Engineer: How does this starting minibinder sit on the heme utilization carrier protein HutX from Desulfovibrionaceae?

Target: MTASCCQTTETLGESIAEALREKKPVMLASLAERFGVSELEVARALPDEARAFAGKDAFDTVWQALASWENATFIMAHLGSVIEIKGKIPEGRHGHGYFNLSGGSGLGGHLKIDDLGHICFLSLPFMGLESHSVQFFNAAGTVLFSVYVGRENRQLIPAARESFFALREAVGTKDPS

Starting design: QDAAEKRFEQALKENSDILDEEMAKRLRKDFEEFKRDFGGSKNDKLLEKFVAELIFFARHILN

Here is the predicted structure of the unmutated complex.
Amino acid sequence: MTASCCQTTETLGESIAEALREKKPVMLASLAERFGVSELEVARALPDEARAFAGKDAFDTVWQALASWENATFIMAHLGSVIEIKGKIPEGRHGHGYFNLSGGSGLGGHLKIDDLGHICFLSLPFMGLESHSVQFFNAAGTVLFSVYVGRENRQLIPAARESFFALREAVGTKDPS
Amino acid sequence: QDAAEKRFEQALKENSDILDEEMAKRLRKDFEEFKRDFGGSKNDKLLEKFVAELIFFARHILN
Repeated sequence: MTASCCQTTETLGESIAEALREKKPVMLASLAERFGVSELEVARALPDEARAFAGKDAFDTVWQALASWENATFIMAHLGSVIEIKGKIPEGRHGHGYFNLSGGSGLGGHLKIDDLGHICFLSLPFMGLESHSVQFFNAAGTVLFSVYVGRENRQLIPAARESFFALREAVGTKDPS
Repeated sequence: QDAAEKRFEQALKENSDILDEEMAKRLRKDFEEFKRDFGGSKNDKLLEKFVAELIFFARHILN
């Protein structure tokens, strides 16, 4: 299937490199739509310093770290809506293809992760400001949901930032193939 | 005339309490450049997606 809505002479990689050089936004969903590729393919095309990958078997280790952060932003896109919840990330339990979130934090429910295929640690600045997130992809390379390192007074919370990097070092790789 | 532009302008207005003048100017520049380069009737879906992501990131970073 060819991408009928995007017209560009540059490759995805060239477009990313140009945007980073010019400090323009590099955003997964827009680039995926523009180039007719998956969001995971966009993440793979990022420079090494902007991303690292883990397999689905790292989910529990990753989520345990997220749940230790004082504050984060949970993002889920659904049929054109974007739901954003700022606060504590709850712990959860596996059951029947879902990760069932415990109550008491504002974010709750059941994350459908039976098709989880990839996890990515993203470090992409926005408007010159440092930003870090963990992106969870299904096997097809579509983002299921994501968790961003939280902020207070526009500054990344230091403990969460350090936890993000420690987590990436512990479970991340440069090429998830 | 253009749904993505109306949505962008509305989003700037709705977030005026967290967007200072400098940041609103930078967002508008990014939107206008993207629209110039990739806008058009057959690119409406792309432009809508760009606006949604741009506003999300602005809210996340600044709020």

Analyst: Its third helix lies across target Met27, Phe126 and Tyr148, while its second touches target Pro25 and Met127. All structures and outcomes here are computed, with none confirmed by measurement. Each mutant is compared with the reference, the best design so far.

Engineer: What about arginine in place of Glu53 and leucine in place of Phe56? Glu53 hydrogen-bonds to the target backbone from Leu28 to Ser30; Phe56 touches target Ile75, Glu84 and Tyr148.

Analyst: The mutant is predicted to bind worse. Arg53 pairs with target Glu33 but loses the backbone bonds, probably because arginine cannot accept them. Leu56 reaches only target Val82. Either substitution could be responsible.

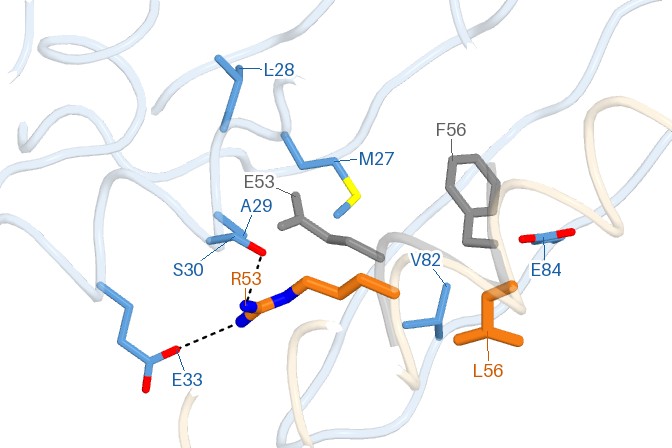
Arginine at 53 and leucine at 56 near target Ser30, Glu33 and Val82, with old side chains gray, new ones orange and target residues blue. The close-ups each come from a single predicted structure, whose polar contacts are dashed; the text counts only contacts that most of the models share.

Engineer: And serine in place of Asp20, a loop residue salt-bridged to target Arg154?

Analyst: Predicted binding is greatly reduced, and the pose becomes uncertain. Losing the charge may matter.

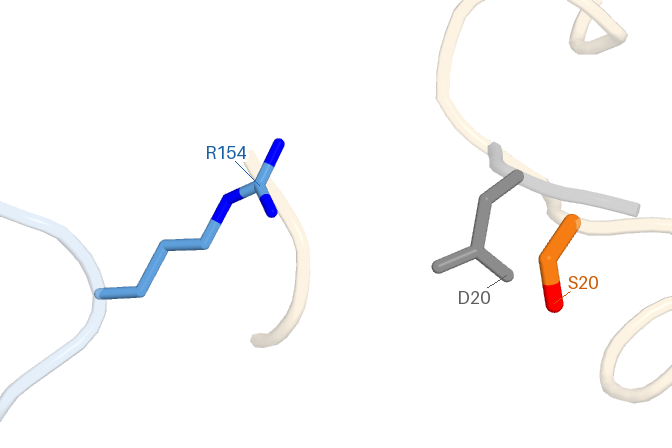
Serine in place of Asp20, with target Arg154.

Engineer: His60 hydrogen-bonds to target Thr73 and touches Tyr148. Phenylalanine in its place?

Analyst: That is inferior by the score. The ring touches both but cannot hydrogen-bond, and binder Arg59 loses its salt bridge to target Glu84. This spot may prefer a polar group.

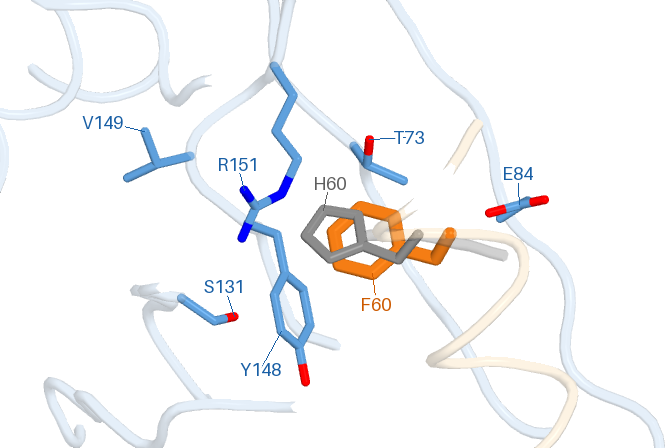
Phenylalanine in place of His60, with target Thr73, Glu84 and Tyr148.

Engineer: Phenylalanine in place of Leu54, which nestles against target Pro25, Met27 and Phe126?

Analyst: It is predicted to bind far more weakly, with no reliable placement. The ring may not fit this hydrophobic patch.

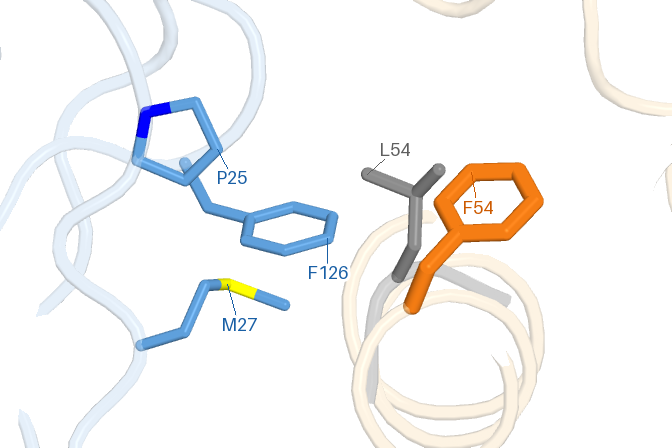
Phenylalanine in place of Leu54, with target Pro25, Met27 and Phe126.

Engineer: Take leucine in place of Asn43, a loop residue without steady target contact, plus serine in place of Leu62, which touches target Arg154.

Analyst: The pair is expected to reduce affinity. The pose is too uncertain to suggest why.

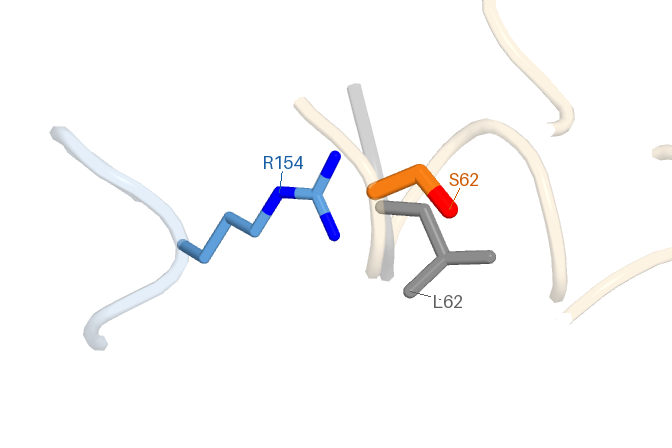
Serine in place of Leu62, with target Arg154.

Engineer: And leucine in place of Asn43 alone?

Analyst: Predicted binding is sharply reduced, again without a dependable pose, so the pair's loss cannot be pinned on Ser62. Asparagine may help shape the binder's loop.

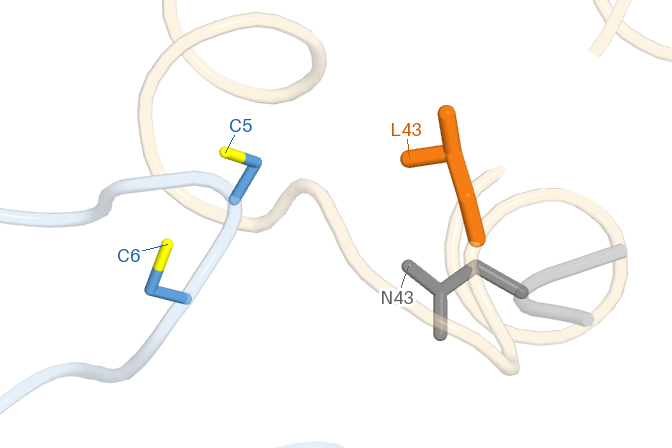
Leucine in place of Asn43, with target Cys5 and Cys6.

Engineer: Isoleucine in place of Lys49, which lies against Ala29, Ser30 and Glu33 on a target helix?

Analyst: This mutant is predicted to bind far more tightly and becomes the reference. Ile49 keeps those neighbours, and binder Phe50 gains target Ser30. Lysine forms no salt bridge here, so a compact hydrophobic group probably covers the surface better.

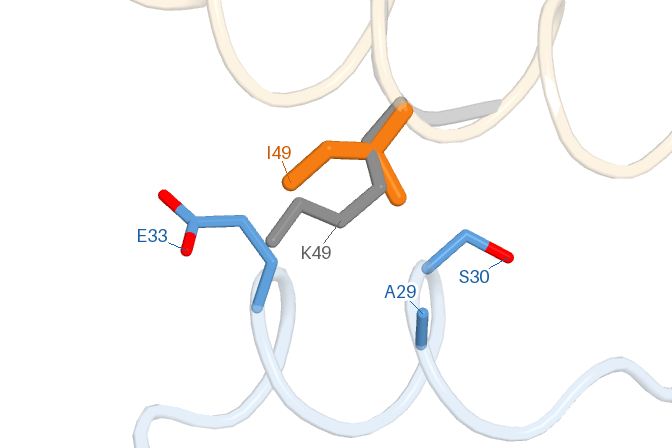
Isoleucine in place of Lys49, with target Ala29, Ser30 and Glu33.

Engineer: Methionine in place of Leu54, now touching target Met27 and Phe126?

Analyst: It is predicted to bind worse. Met54 keeps Met27 but loses Phe126. Given the phenylalanine result, leucine's shape seems to matter beyond its hydrophobicity.

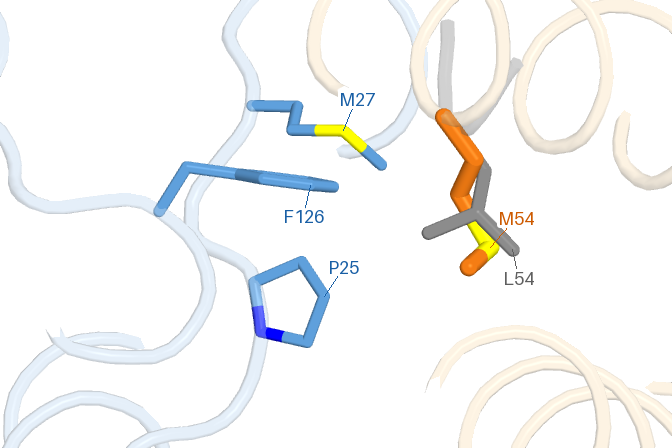
Methionine in place of Leu54, with target Met27 and Phe126.

Engineer: Asparagine in place of Asp37, on the second helix with no consistent target partner?

Analyst: Predicted binding is reduced. Asn37 has no partner either. Elsewhere, binder Phe50 loses target Ser30, and binder Glu33 approaches the like-charged target Glu22, but the cause is unclear.

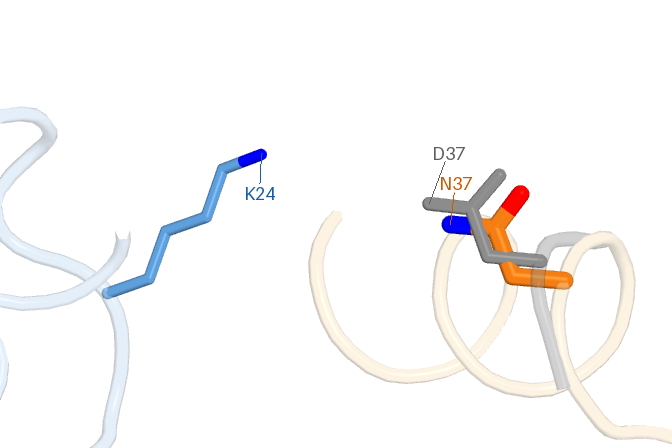
Asparagine in place of Asp37, with target Lys24.

Engineer: What of tyrosine in place of Leu46 and aspartate in place of Leu62? Leu46 rests on target Ser30, Glu33 and Arg34; Leu62 grazes target Arg154.

Analyst: The mutant is far inferior by the score, and its placement is doubtful. Bulk at 46 or charge at 62 could be the cause.

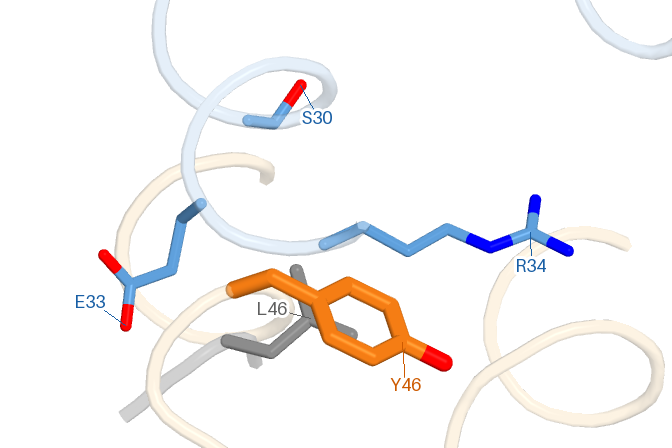
Tyrosine in place of Leu46, with target Ser30, Glu33 and Arg34.

Engineer: Glutamine in place of Phe57, whose ring meets target Met27, Phe126 and Tyr148?

Analyst: That is expected to enhance affinity, and it joins Ile49 in the reference. Gln57 still touches Phe126 and hydrogen-bonds to Tyr148, plausibly satisfying a hydroxyl that phenylalanine cannot. Binder Asp20 also regains its salt bridge to target Arg154.

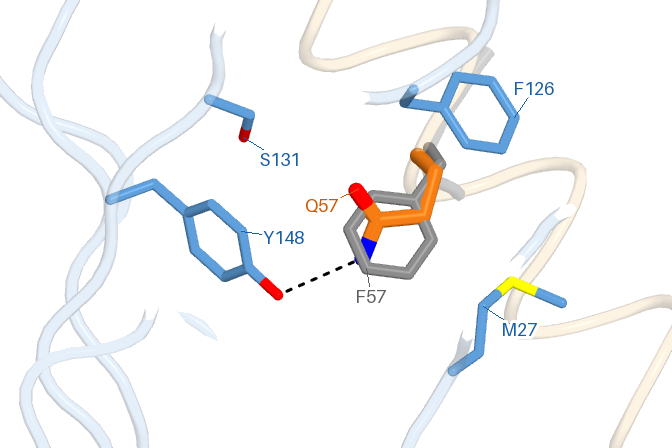
Glutamine in place of Phe57, with target Met27, Phe126 and Tyr148.

Engineer: Consider methionine in place of Leu46, against the target helix, with proline in place of Leu54, on the hydrophobic patch.

Analyst: The mutant is predicted to bind much worse, and no pose is trustworthy. Proline probably disrupts the binder's helix, though its effect cannot be separated from methionine's.

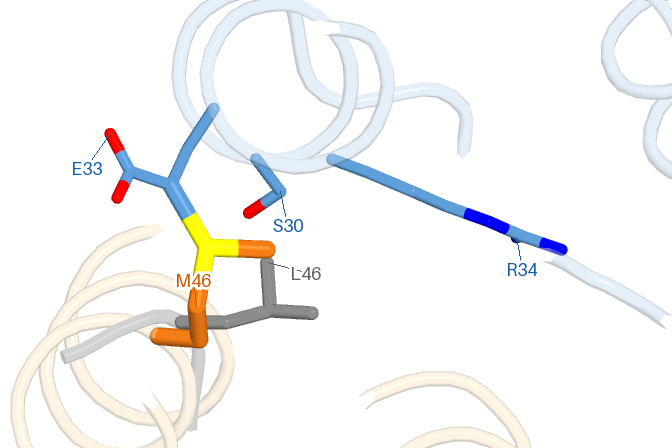
Methionine in place of Leu46, with target Ser30, Glu33 and Arg34.

Engineer: Valine in place of Ile61, which contacts target Phe126, Leu129 and Arg151?

Analyst: Predicted binding is essentially unchanged, so the reference stands. Valine keeps those neighbours, suggesting the extra carbon is dispensable.

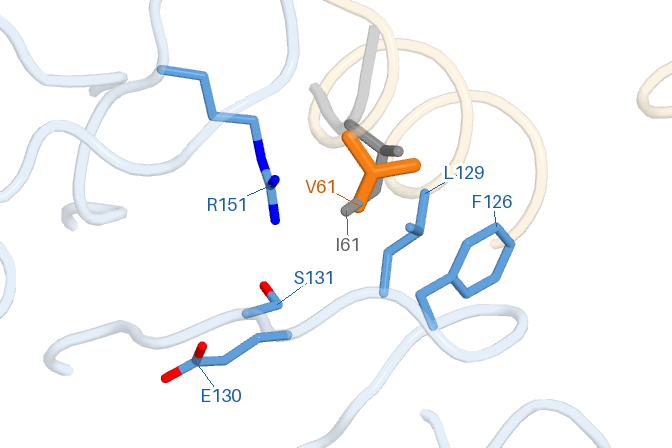
Valine in place of Ile61, with target Phe126, Leu129 and Arg151.

Engineer: Tyrosine in place of Ala58, which just brushes target Phe126?

Analyst: The two are about level by the score. Tyr58 leans on Phe126 while binder Asp20 loses its salt bridge. There seems to be room for a ring, but no net benefit.

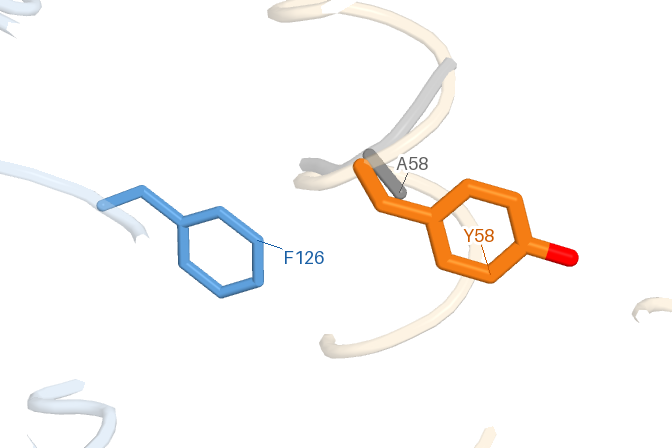
Tyrosine in place of Ala58, with target Phe126.

Engineer: Arginine in place of Lys45, now salt-bridged to target Glu33?

Analyst: Affinity is expected to stay similar. Arginine forms the same bridge, so either positive group appears adequate.

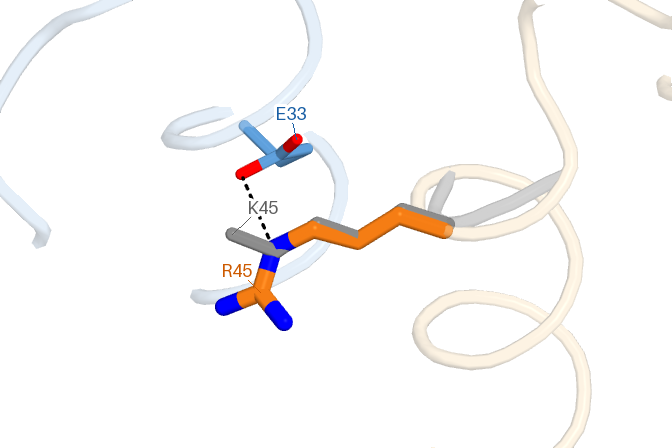
Arginine in place of Lys45, with target Glu33.

Engineer: Valine in place of Leu46, beside target Ser30, Glu33 and Arg34?

Analyst: It is predicted to bind about equally well. The shorter side chain loses Ser30, while binder Asp37 pairs with target Lys24, perhaps compensating.

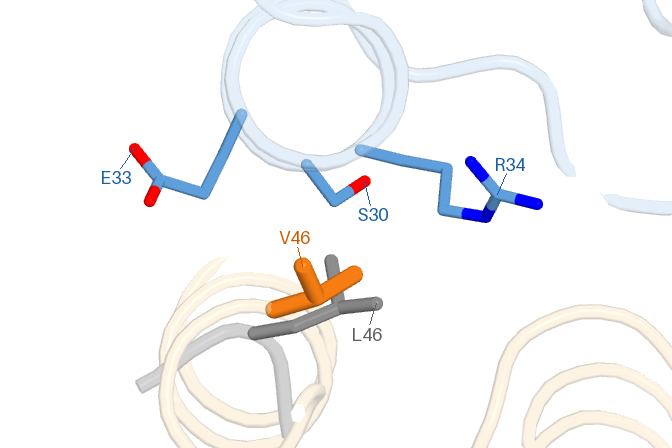
Valine in place of Leu46, with target Ser30, Glu33 and Arg34.

Engineer: How about threonine in place of Phe56 and glutamine in place of His60? Both old residues touch target Tyr148, and Phe56 also meets Ile75 and Glu84.

Analyst: This mutant is superior by the score and becomes the reference. Thr56 touches target Ile75 and Val82; Gln60 contacts Ile75 and Tyr148 and hydrogen-bonds to Ser131. Smaller or more flexible polar groups may suit these strands, but neither substitution can be credited alone.

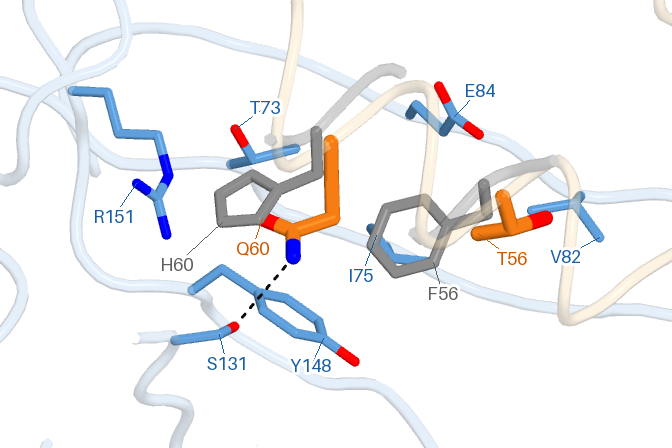
Threonine at 56 and glutamine at 60, with target Ile75, Val82, Ser131 and Tyr148.

Engineer: Glutamine in place of Ala52, which makes no lasting target contact?

Analyst: Predicted binding is about the same, so it is not kept. Gln52 hydrogen-bonds to the backbone of target Gly80 and takes over Val82 from binder Thr56, possibly an even trade.

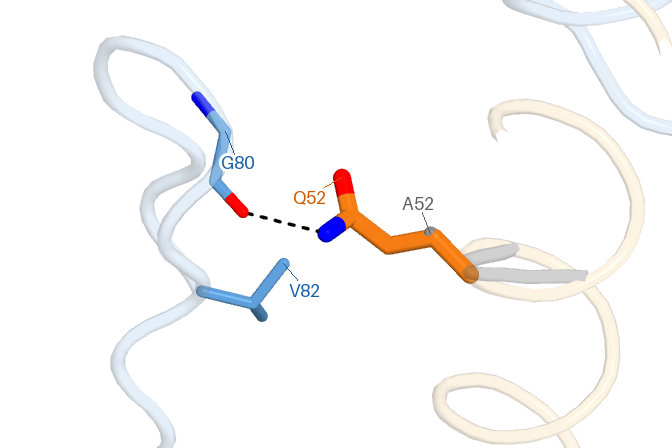
Glutamine in place of Ala52, with target Gly80 and Val82.

Engineer: Which design is best overall?

Analyst: The one carrying Ile49, Thr56, Gln57 and Gln60. It is predicted to bind far better than the start, with a confidently modelled interface.

Final design: QDAAEKRFEQALKENSDILDEEMAKRLRKDFEEFKRDFGGSKNDKLLEIFVAELITQARQILN

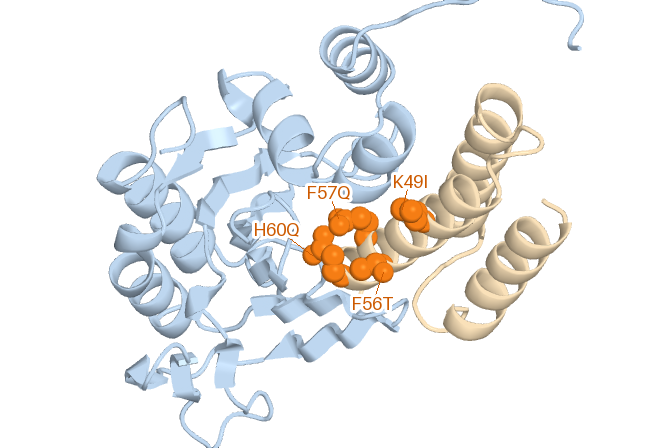
The final complex, with target pale blue, binder pale orange and changed side chains as orange spheres.

Engineer: So what does this target want from a binder?

Analyst: Along the third helix, the predictions favor a branched hydrophobic residue at 49 against the target helix, glutamate at 53 accepting backbone hydrogen bonds, and leucine at 54 on target Pro25, Met27 and Phe126. They favor glutamine at 57 for target Tyr148, and Thr56 with Gln60 over the strands. Lysine or arginine serves at 45, and valine is tolerated at 46 and 61.

They argue against phenylalanine or methionine at 54, phenylalanine at 60, and probably proline within the helix. They also favor keeping binder Asp20, Asp37 and Asn43, although Asp20's salt bridge comes and goes and none holds a steady target contact in the final design.